# Nanobody substitutions against a Methylococcaceae transmembrane protein

The target was a transmembrane protein from Methylococcaceae, or possibly one domain of it.

Target sequence: MLLLPLLFASHLCHAEAASEAAVKVAFLYNFFKFIEWPESATAQNRYTLCLSGHTDFGDHLLMLEGKTVNGKPLDIVRNISAKDLKSCHLIFIDTADNPGDYARELKGSPVVSVSDKSGFINQGGTIGLIQDGNRLSFEINLETANAGNTRISAQLLKLAKNILAGK

Starting nanobody, numbered sequentially along the chain: QWQLVESGGGLVQAGGSLRLSCTASGFTISDYVMGWYRQTAGNEREWVAFILIDGLPFYADSVKGRFTISRDNAKNTVYLQMNSLKPEDTAVYYCAAGNWFQFNWPSYWGQGTPVTVSS

Here is the predicted structure of the unmutated complex.
């Protein structure tokens, strides 16, 4: 009985998808450790990670519940509404949610935007997640970060695959 | 010389438990994301779990709730506590180390410890 390759592709996709989702969540968590927000964004002494409506990291987000970063509590906001975007410190925008539109809306704000949509940093996004073979890597739009008065550590910049820096 | 050595594998009945250990030498695990992978004959290595430098753990869906990864930086050792074992958990288990952005494909691997779960 010849089963379609689709069954084997499903097993491979499931295992890789779970691994990629866990890695993406871990990247989002770690980015807080390498980014400094202006005092206007830190008055509540809390961090907020926001997710766009189609973002699906499965149960991996549960690992962040109740966690702190640099002694500050981390809040997770799913299905972030347009009116609340400026409350985020970091926002992940799923490709299905038109990440370029979010980058335009957030222009000049201290909200650090992250997406795995191809070319995201060229659309004004702050951090683009990119697949490099079996690894997840990232690239940074430093002009966007500077416009929002966010400071990205030299440690994070050294690890970026590409840095878009204006003159 | 960098080395990762796994131990604690063996034969166990379904429903049983095992605790795997992985001790590093030549480097300090406190600077690395540590992970466990497993491999059955003829297949690619499958991710099981990783644990971030600050101790935040992540698990594959197939082991969530049954397996627990932990690290003891003072002993330079990472552990995998495996409970409620199933025959499909039979594999060679590999310890791995990577920096914080390469933990889905670590740079350093142990030799592996075989685990067999009999029905």
């Amino acid at each position: 009985m010849l089963l379609l390759p689709l069954l084997f592709a499903s097993h491979l996709c499931h295992a890789e998808a779970a691994s990629e989702a866990a890695v993406k969540v871990a990247f989002l968590y770690n980015f807080f450790k390498f980014i400094e927000w202006p005092e206007s964004a830190t008055a509540q002494n809390r961090y907020t990670l926001c997710l766009s409506g189609h973002t699906d990291f499965g149960d991996h987000l549960l690992m962040l519940e109740g966690k702190t970063v640099n002694g500050k509590p981390l809040d997770i906001v799913r299905n972030i509404s347009a009116k609340d975007l400026k409350s985020c410190h970091l926002i992940f925008i799923d490709t299905a949610d038109n990440p370029g539109d979010y980058a335009r809306e957030l222009k000049g704000s201290p909200v650090v935007s992250v997406s795995d949509k191809s070319g995201f940093i060229n659309q004004g996004g702050t951090i683009g997640l990119i697949q490099d073979g079996n690894r997840l890597s990232f690239e940074i739009n430093l002009e966007t970060a500077n416009a929002g008065n966010t400071r990205i550590s030299a440690q994070l910049l050294k690890l970026a695959k590409n840095i878009l820096a204006g003159k | 010389q960098w080395q990762l050595v796994e131990s604690g594998g063996g034969l166990v009945q379904a429903g049983g438990s095992l605790r795997l250990s992985c001790t590093a030498s030549g480097f300090t695990i406190s600077d690395y994301v540590m992970g466990w992978y497993r491999q059955t004959a003829g297949n690619e290595r499958e991710w099981v779990a990783f644990i971030l430098i600050d101790g935040l753990p992540f698990y594959a869906d197939s082991v969530k709730g049954r397996f627990t990864i932990s690290r003891d930086n003072a002993k330079n050792t990472v552990y995998l506590q495996m409970n409620s074992l199933k025959p499909e958990d039979t594999a060679v288990y590999y310890c791995a180390a990577g920096n914080w952005f390469q933990f889905n494909w670590p740079s350093y691997w142990g030799q592996g410890t075989p685990v067999t779960v009999s029905s």

Every structure and effect described here was computed, and none was confirmed by experiment.

## 1. L52->A

Applied to the starting nanobody, L52->A was predicted to disfavor binding strongly. In CDR2, L52 had rested against target A26 and Y29, and with alanine there the binder could not be placed reliably. A methyl group was probably too short to cover that part of the target helix, and leucine was retained.

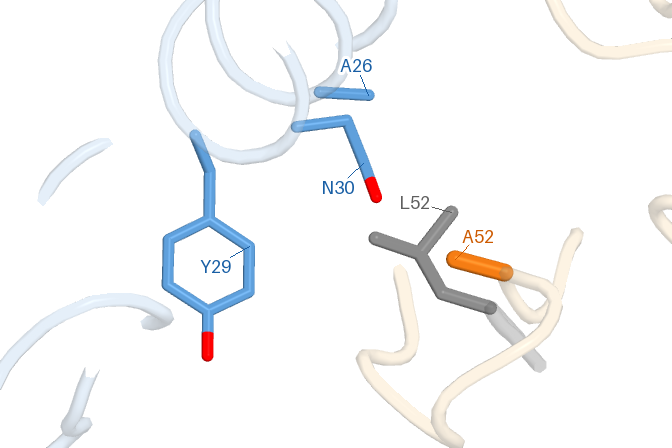
L52->A beside target A26, Y29 and N30, with the old side chain gray, the new one orange and target residues blue. Dashes in these pictures mark polar contacts in a single prediction; the discussion ignores those that don't recur across predictions.

## 2. P57->L

Compared with the parent sequence (the best design so far), the P57->L mutant had much weaker predicted binding. The CDR2 proline had packed against target M63, which leucine only grazed. Binder F50 also lost target A22 and V23, and binder F58 lost target H60. This suggested that the rigid proline helped position the neighboring aromatic rings, and the substitution was dropped.

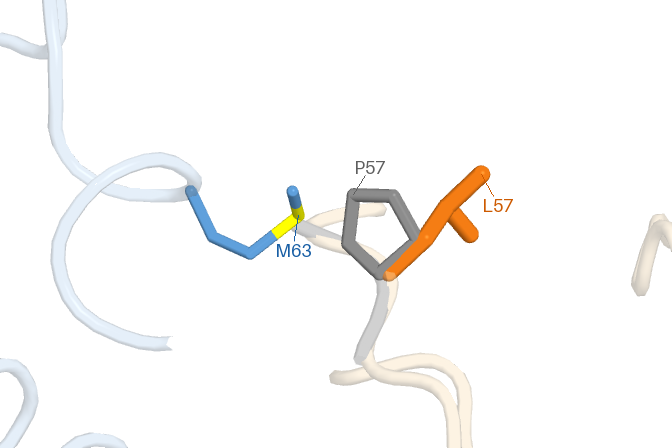
P57->L beside target M63.

## 3. N104->D

The N104->D mutant was predicted to bind the target better. In CDR3, asparagine had contacted target V23 and R135 and hydrogen-bonded to the backbone of target N134. Aspartate only brushed target A17, A18, V23, N134 and L136.

Other CDR3 contacts shifted too. Binder W100 gained a backbone hydrogen bond to target N30 and packing against target K33, and binder F101 also reached N30. Binder W100, Q102 and W105 lost target L159, R135 and N134, respectively. The benefit may have come from this resettling of the loop, since aspartate itself touched so little. The mutant became the parent sequence.

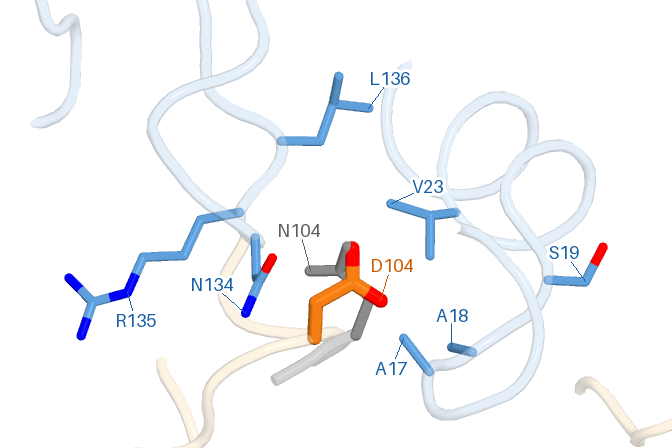
N104->D among target A17, A18, V23, N134, R135 and L136.

## 4. L56->R

In simulations of the complex, the L56->R mutant bound far less favorably than the parent sequence and was discarded. L56 in CDR2 had lain against target Y29, M63 and K67, whereas arginine gave no dependable binding arrangement. A positive charge plausibly suited neither the nonpolar surfaces of Y29 and M63 nor the like charge of K67.

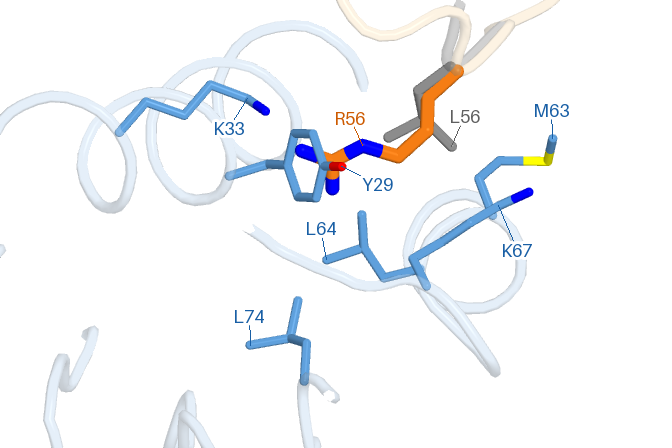
L56->R, with the mutant overlaid on the earlier pose, near target Y29, K33, M63 and K67.

## 5. F101->Y

Introducing F101->Y left predicted binding about steady. The CDR3 phenylalanine had occupied a largely hydrophobic pocket made of target F27, N30, F31, F34, F138, L156 and L159. Tyrosine kept only L159, perhaps because its hydroxyl was hard to bury.

Binder W100 exchanged its hydrogen bond to target N30 and its contact with K33 for target L156 and L159, while binder K64 reached target D59. These gains may have offset the losses. The parent sequence kept F101.

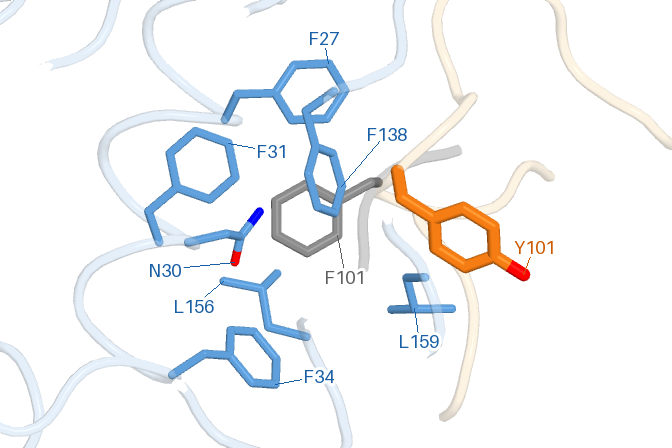
F101->Y among target F27, N30, F31, F34, F138, L156 and L159.

## 6. F50->V + F101->L

Applied to the parent sequence, F50->V + F101->L heavily disfavored binding in the prediction. F50 in CDR2 had covered target A18, A22, V23 and A26, and binder F101 had filled the phenylalanine-rich pocket. With both rings replaced by smaller aliphatic groups, no trustworthy complex emerged. Lost hydrophobic surface was a likely cause, though the share of each substitution was unknown. Neither was kept.

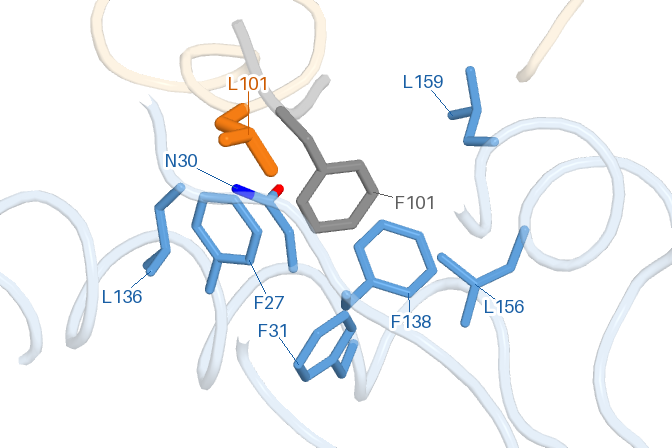
F101->L near target F27, F31, F138, L156 and L159.

## 7. L52->W

Against the parent sequence, the L52->W mutant was computed to bind much more weakly and was set aside. Leucine had fitted against target A26 and Y29, but tryptophan left the binder's position uncertain. Since alanine had also fared badly, the site appeared to need a particular size and shape, with the indole probably crowding the helix.

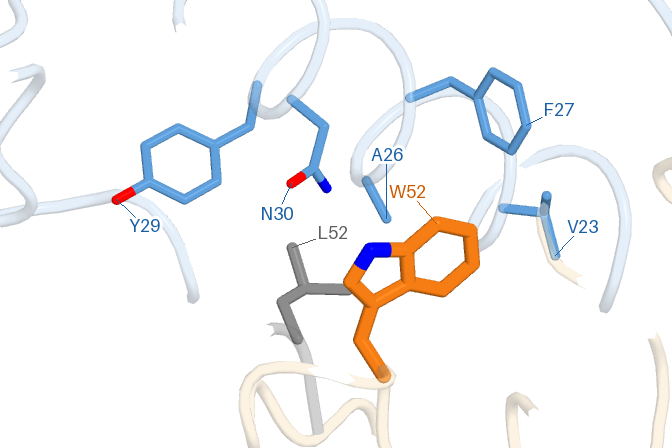
L52->W beside target V23, A26, F27, Y29 and N30.

## 8. D54->N + F101->Y

The D54->N + F101->Y mutant was predicted to bind the target far worse. D54 in CDR2 had packed against and hydrogen-bonded to target Y29, and had formed a salt bridge with target K33. The mutant docked differently, with binder N54 making no lasting contact and binder Y101 lying against target N30 and K33.

F101->Y alone had been about neutral, which pointed to the loss of the negative charge at position 54, although an effect of the combination remained possible. The pair was not carried forward.

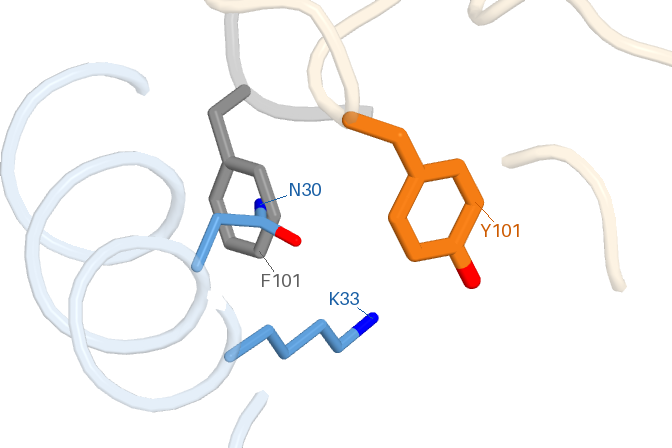
F101->Y near target N30 and K33, with the old binder overlaid on the new pose.

## 9. D104->L

In the modelled complex, the D104->L mutant bound less favorably than the parent sequence. Leucine packed against target R135, where aspartate had made only glancing contacts nearby. Binder W100 gained target L156 but lost its hydrogen bond to target N30 and its contact with K33, and binder F101 lost N30 as well.

The lost contacts were the ones that had arrived with N104->D, supporting the idea that aspartate acted through the arrangement of CDR3. D104 stayed.

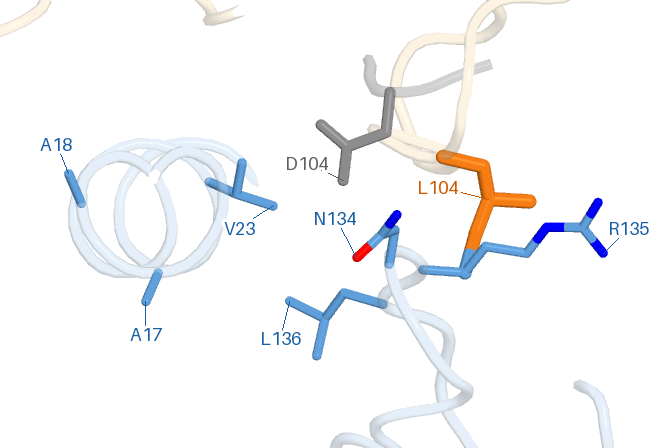
D104->L among target A17, A18, V23, N134, R135 and L136.

## 10. D54->Y

Introducing D54->Y gave much looser predicted binding. Tyrosine leaned on target K33 but could not form the salt bridge, and both the hydrogen bond and the packing with target Y29 disappeared. Binder F50 also lost target A18. Together with mutant 8, this suggested that the site called for a compact, negatively charged side chain, and D54 was retained.

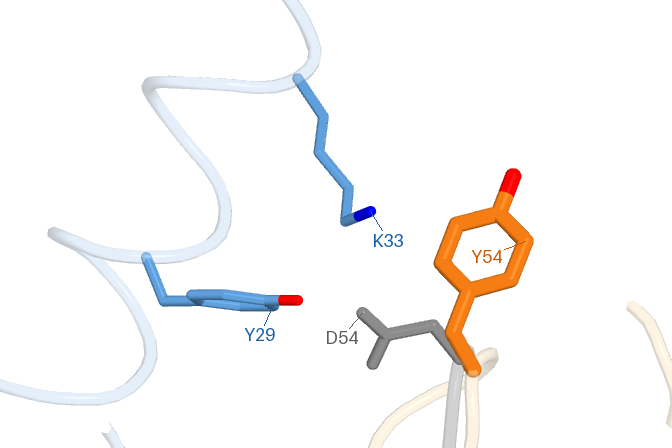
D54->Y beside target Y29 and K33.

## 11. L52->Y + F58->V

Made in the parent sequence, L52->Y + F58->V was predicted to disfavor binding sharply. L52 had contacted target A26 and Y29, while F58, also in CDR2, had bridged target A22, V25 and A26 on one helix and H60 and M63 on another. The mutant could not be docked with confidence. Tyrosine may have been too bulky and valine too short to span the helices, but neither was tested alone. Both were dropped.

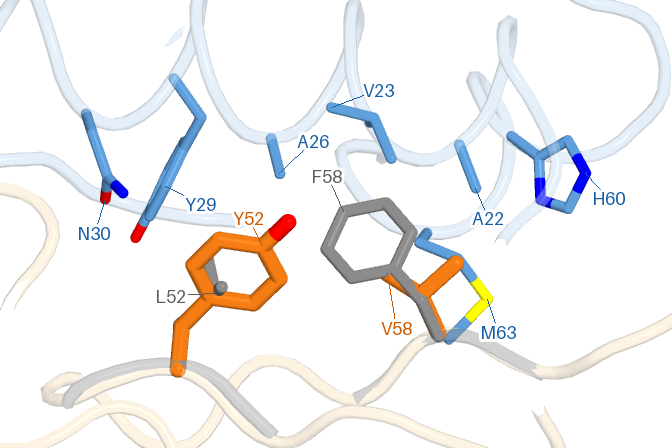
L52->Y + F58->V, with the mutant overlaid on the earlier pose, near target A22, A26, Y29, H60 and M63.

## 12. W100->F + P106->A

Relative to the parent sequence, the W100->F + P106->A mutant was expected to bind more weakly. Binder W100 had contacted target N30, K33 and F34, with a backbone hydrogen bond to N30, and phenylalanine kept only the packing against N30. Position 106 in CDR3 had no consistent target contact as either proline or alanine. The smaller ring, a more flexible loop or both could have been responsible, and the parent sequence was unchanged.

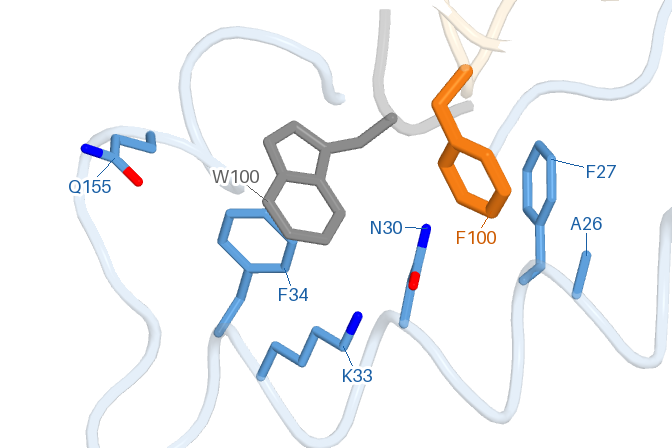
W100->F near target A26, F27, N30, K33 and F34.

## 13. L52->K

The L52->K mutant bound the target far worse in the prediction and was rejected. Where leucine had packed against target A26 and Y29, lysine yielded no reliable placement. Burying a charged amine against those residues was probably costly, which reinforced the apparent preference for a medium-sized nonpolar side chain.

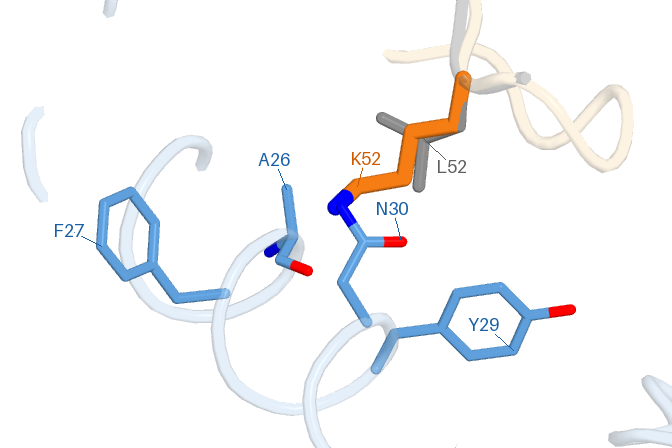
L52->K, with the mutant overlaid on the earlier pose, beside target A26, F27, Y29 and N30.

## 14. W105->Q

In simulations, the W105->Q mutant bound about as favorably as the parent sequence. Tryptophan and glutamine both lay against target R135, so this CDR3 contact with a target strand did not seem to require an aromatic ring. The substitution was not adopted.

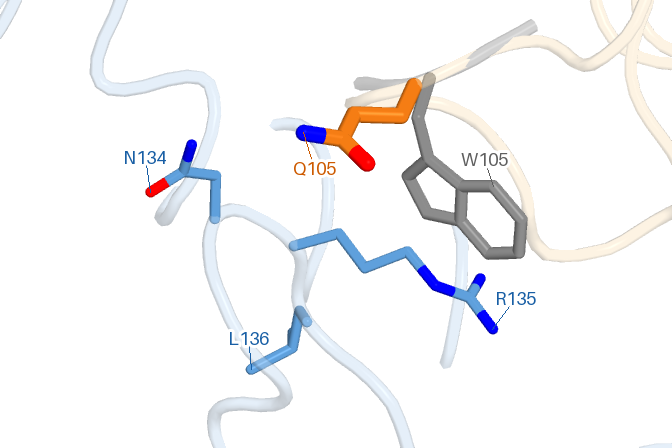
W105->Q beside target N134, R135 and L136.

## 15. I53->E + W100->L

Introducing I53->E + W100->L produced tighter predicted binding. Position 53 in CDR2 made no persistent target contact before or after. Binder L100 packed against target A26, F27 and N30, giving up the tryptophan's contacts with target K33 and F34 and the backbone hydrogen bond to N30. Binder F103 left target V23, A26 and F27, while the binder's framework residues Y37, R45 and W109 all gained target A15.

Leucine may have taken over part of the helix surface from F103 and let the framework settle closer, but a contribution from E53 could not be excluded. Both substitutions joined D104 in the new parent sequence.

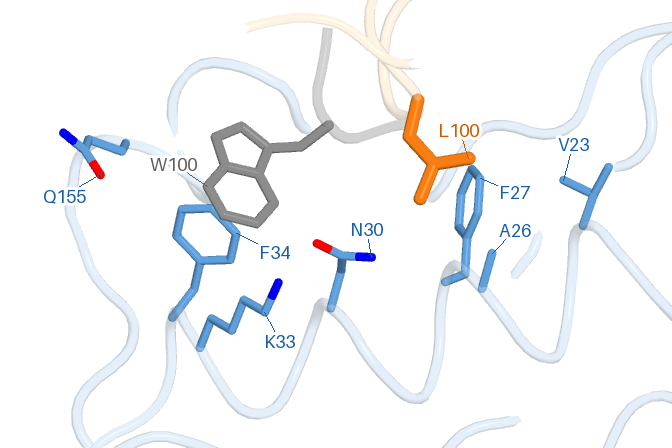
W100->L among target V23, A26, F27, N30, K33 and F34.

## 16. Q102->R

Applied to the new parent sequence, Q102->R was roughly binding-neutral in the prediction. The CDR3 glutamine had skimmed target R135, and arginine touched target L159 just as lightly. Binder Y37 lost target A15 and binder L100 lost target N30, without evident cost. Position 102 seemed peripheral, and glutamine stayed.

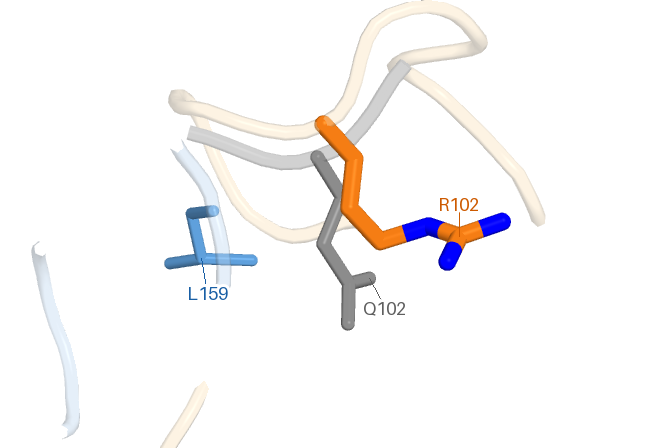
Q102->R near target L159.

## 17. S107->T

The S107->T mutant and the parent sequence were predicted to bind about equally. Neither small hydroxyl side chain held a target contact at this CDR3 position, which probably explained the tolerance. Binder F103 picked up packing against target R135, but the substitution was not carried forward.

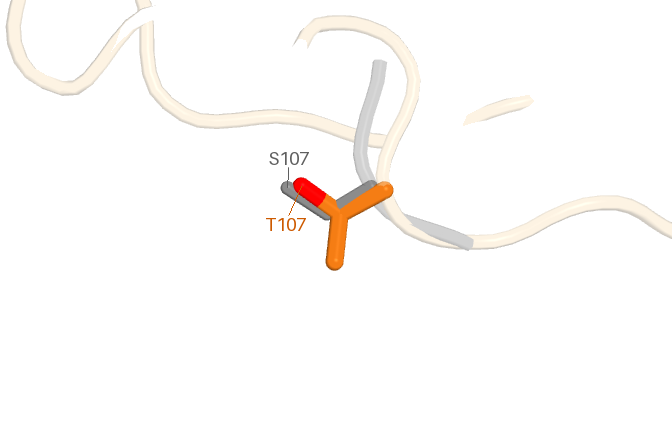
S107->T, with no target residue close enough to be drawn.

## 18. F103->M

The F103->M mutant was computed to bind the target about as well as the parent sequence. Having left the target helix in mutant 15, binder F103 only grazed target R135, and M103 made a backbone hydrogen bond to that residue. The ring apparently contributed little in this setting, and the parent sequence stood.

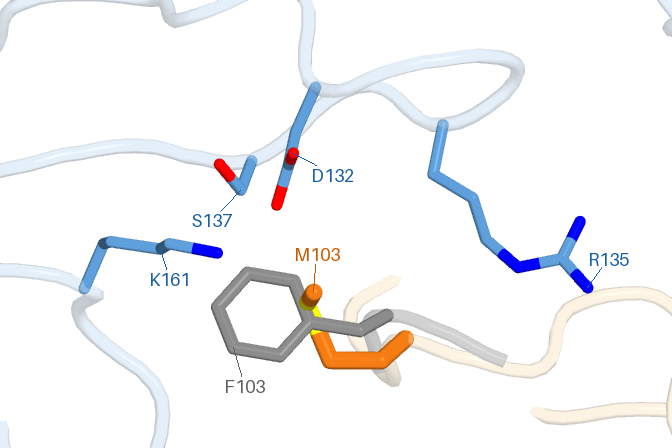
F103->M near target D132, R135, S137 and K161.

## The final design and what the target wants

The best design overall was mutant 15, carrying I53->E + W100->L + N104->D. It was predicted to bind better than the starting nanobody, and its interface was modelled with confidence.

Final sequence: QWQLVESGGGLVQAGGSLRLSCTASGFTISDYVMGWYRQTAGNEREWVAFILEDGLPFYADSVKGRFTISRDNAKNTVYLQMNSLKPEDTAVYYCAAGNLFQFDWPSYWGQGTPVTVSS

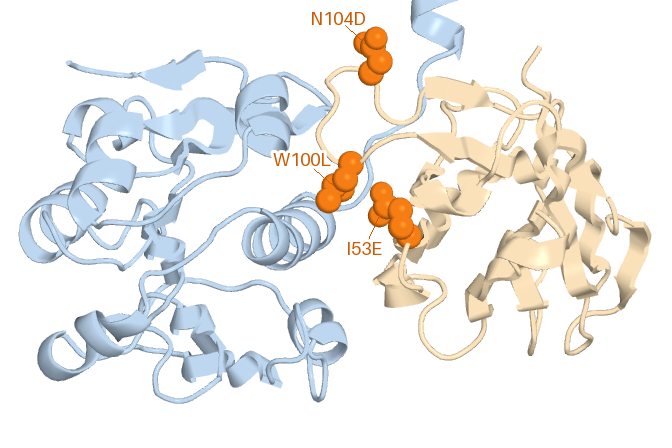
The whole final complex, with the target pale blue, the binder pale orange and the side chains that differ from the start as orange spheres.

The predictions favored a closely fitted, mostly hydrophobic CDR2 against the target helix running from A22 to F34. Binder F50 and F58 laid aromatic rings over small nonpolar residues, although each was replaced only in a double mutant. Binder positions 52 and 56 favored leucine beside target Y29, position 57 favored proline beside target M63, and position 54 favored an aspartate able to engage both Y29 and K33. Binder framework residues Y37, R45, W47 and W109 extended the interface along the target loop from A15 to S19.

In CDR3, the preferred design had F101 in the target's hydrophobic pocket, aspartate at 104, and leucine at 100, the last tested only together with E53. The substitutions tried at binder positions 102, 103, 105 and 107 made little difference, as did tyrosine alone at 101.

The predictions argued against shrinking, enlarging or charging binder L52, placing arginine at 56, removing the charge of D54, putting leucine at 57 or 104, and trading both F50 and F101 for smaller aliphatic residues.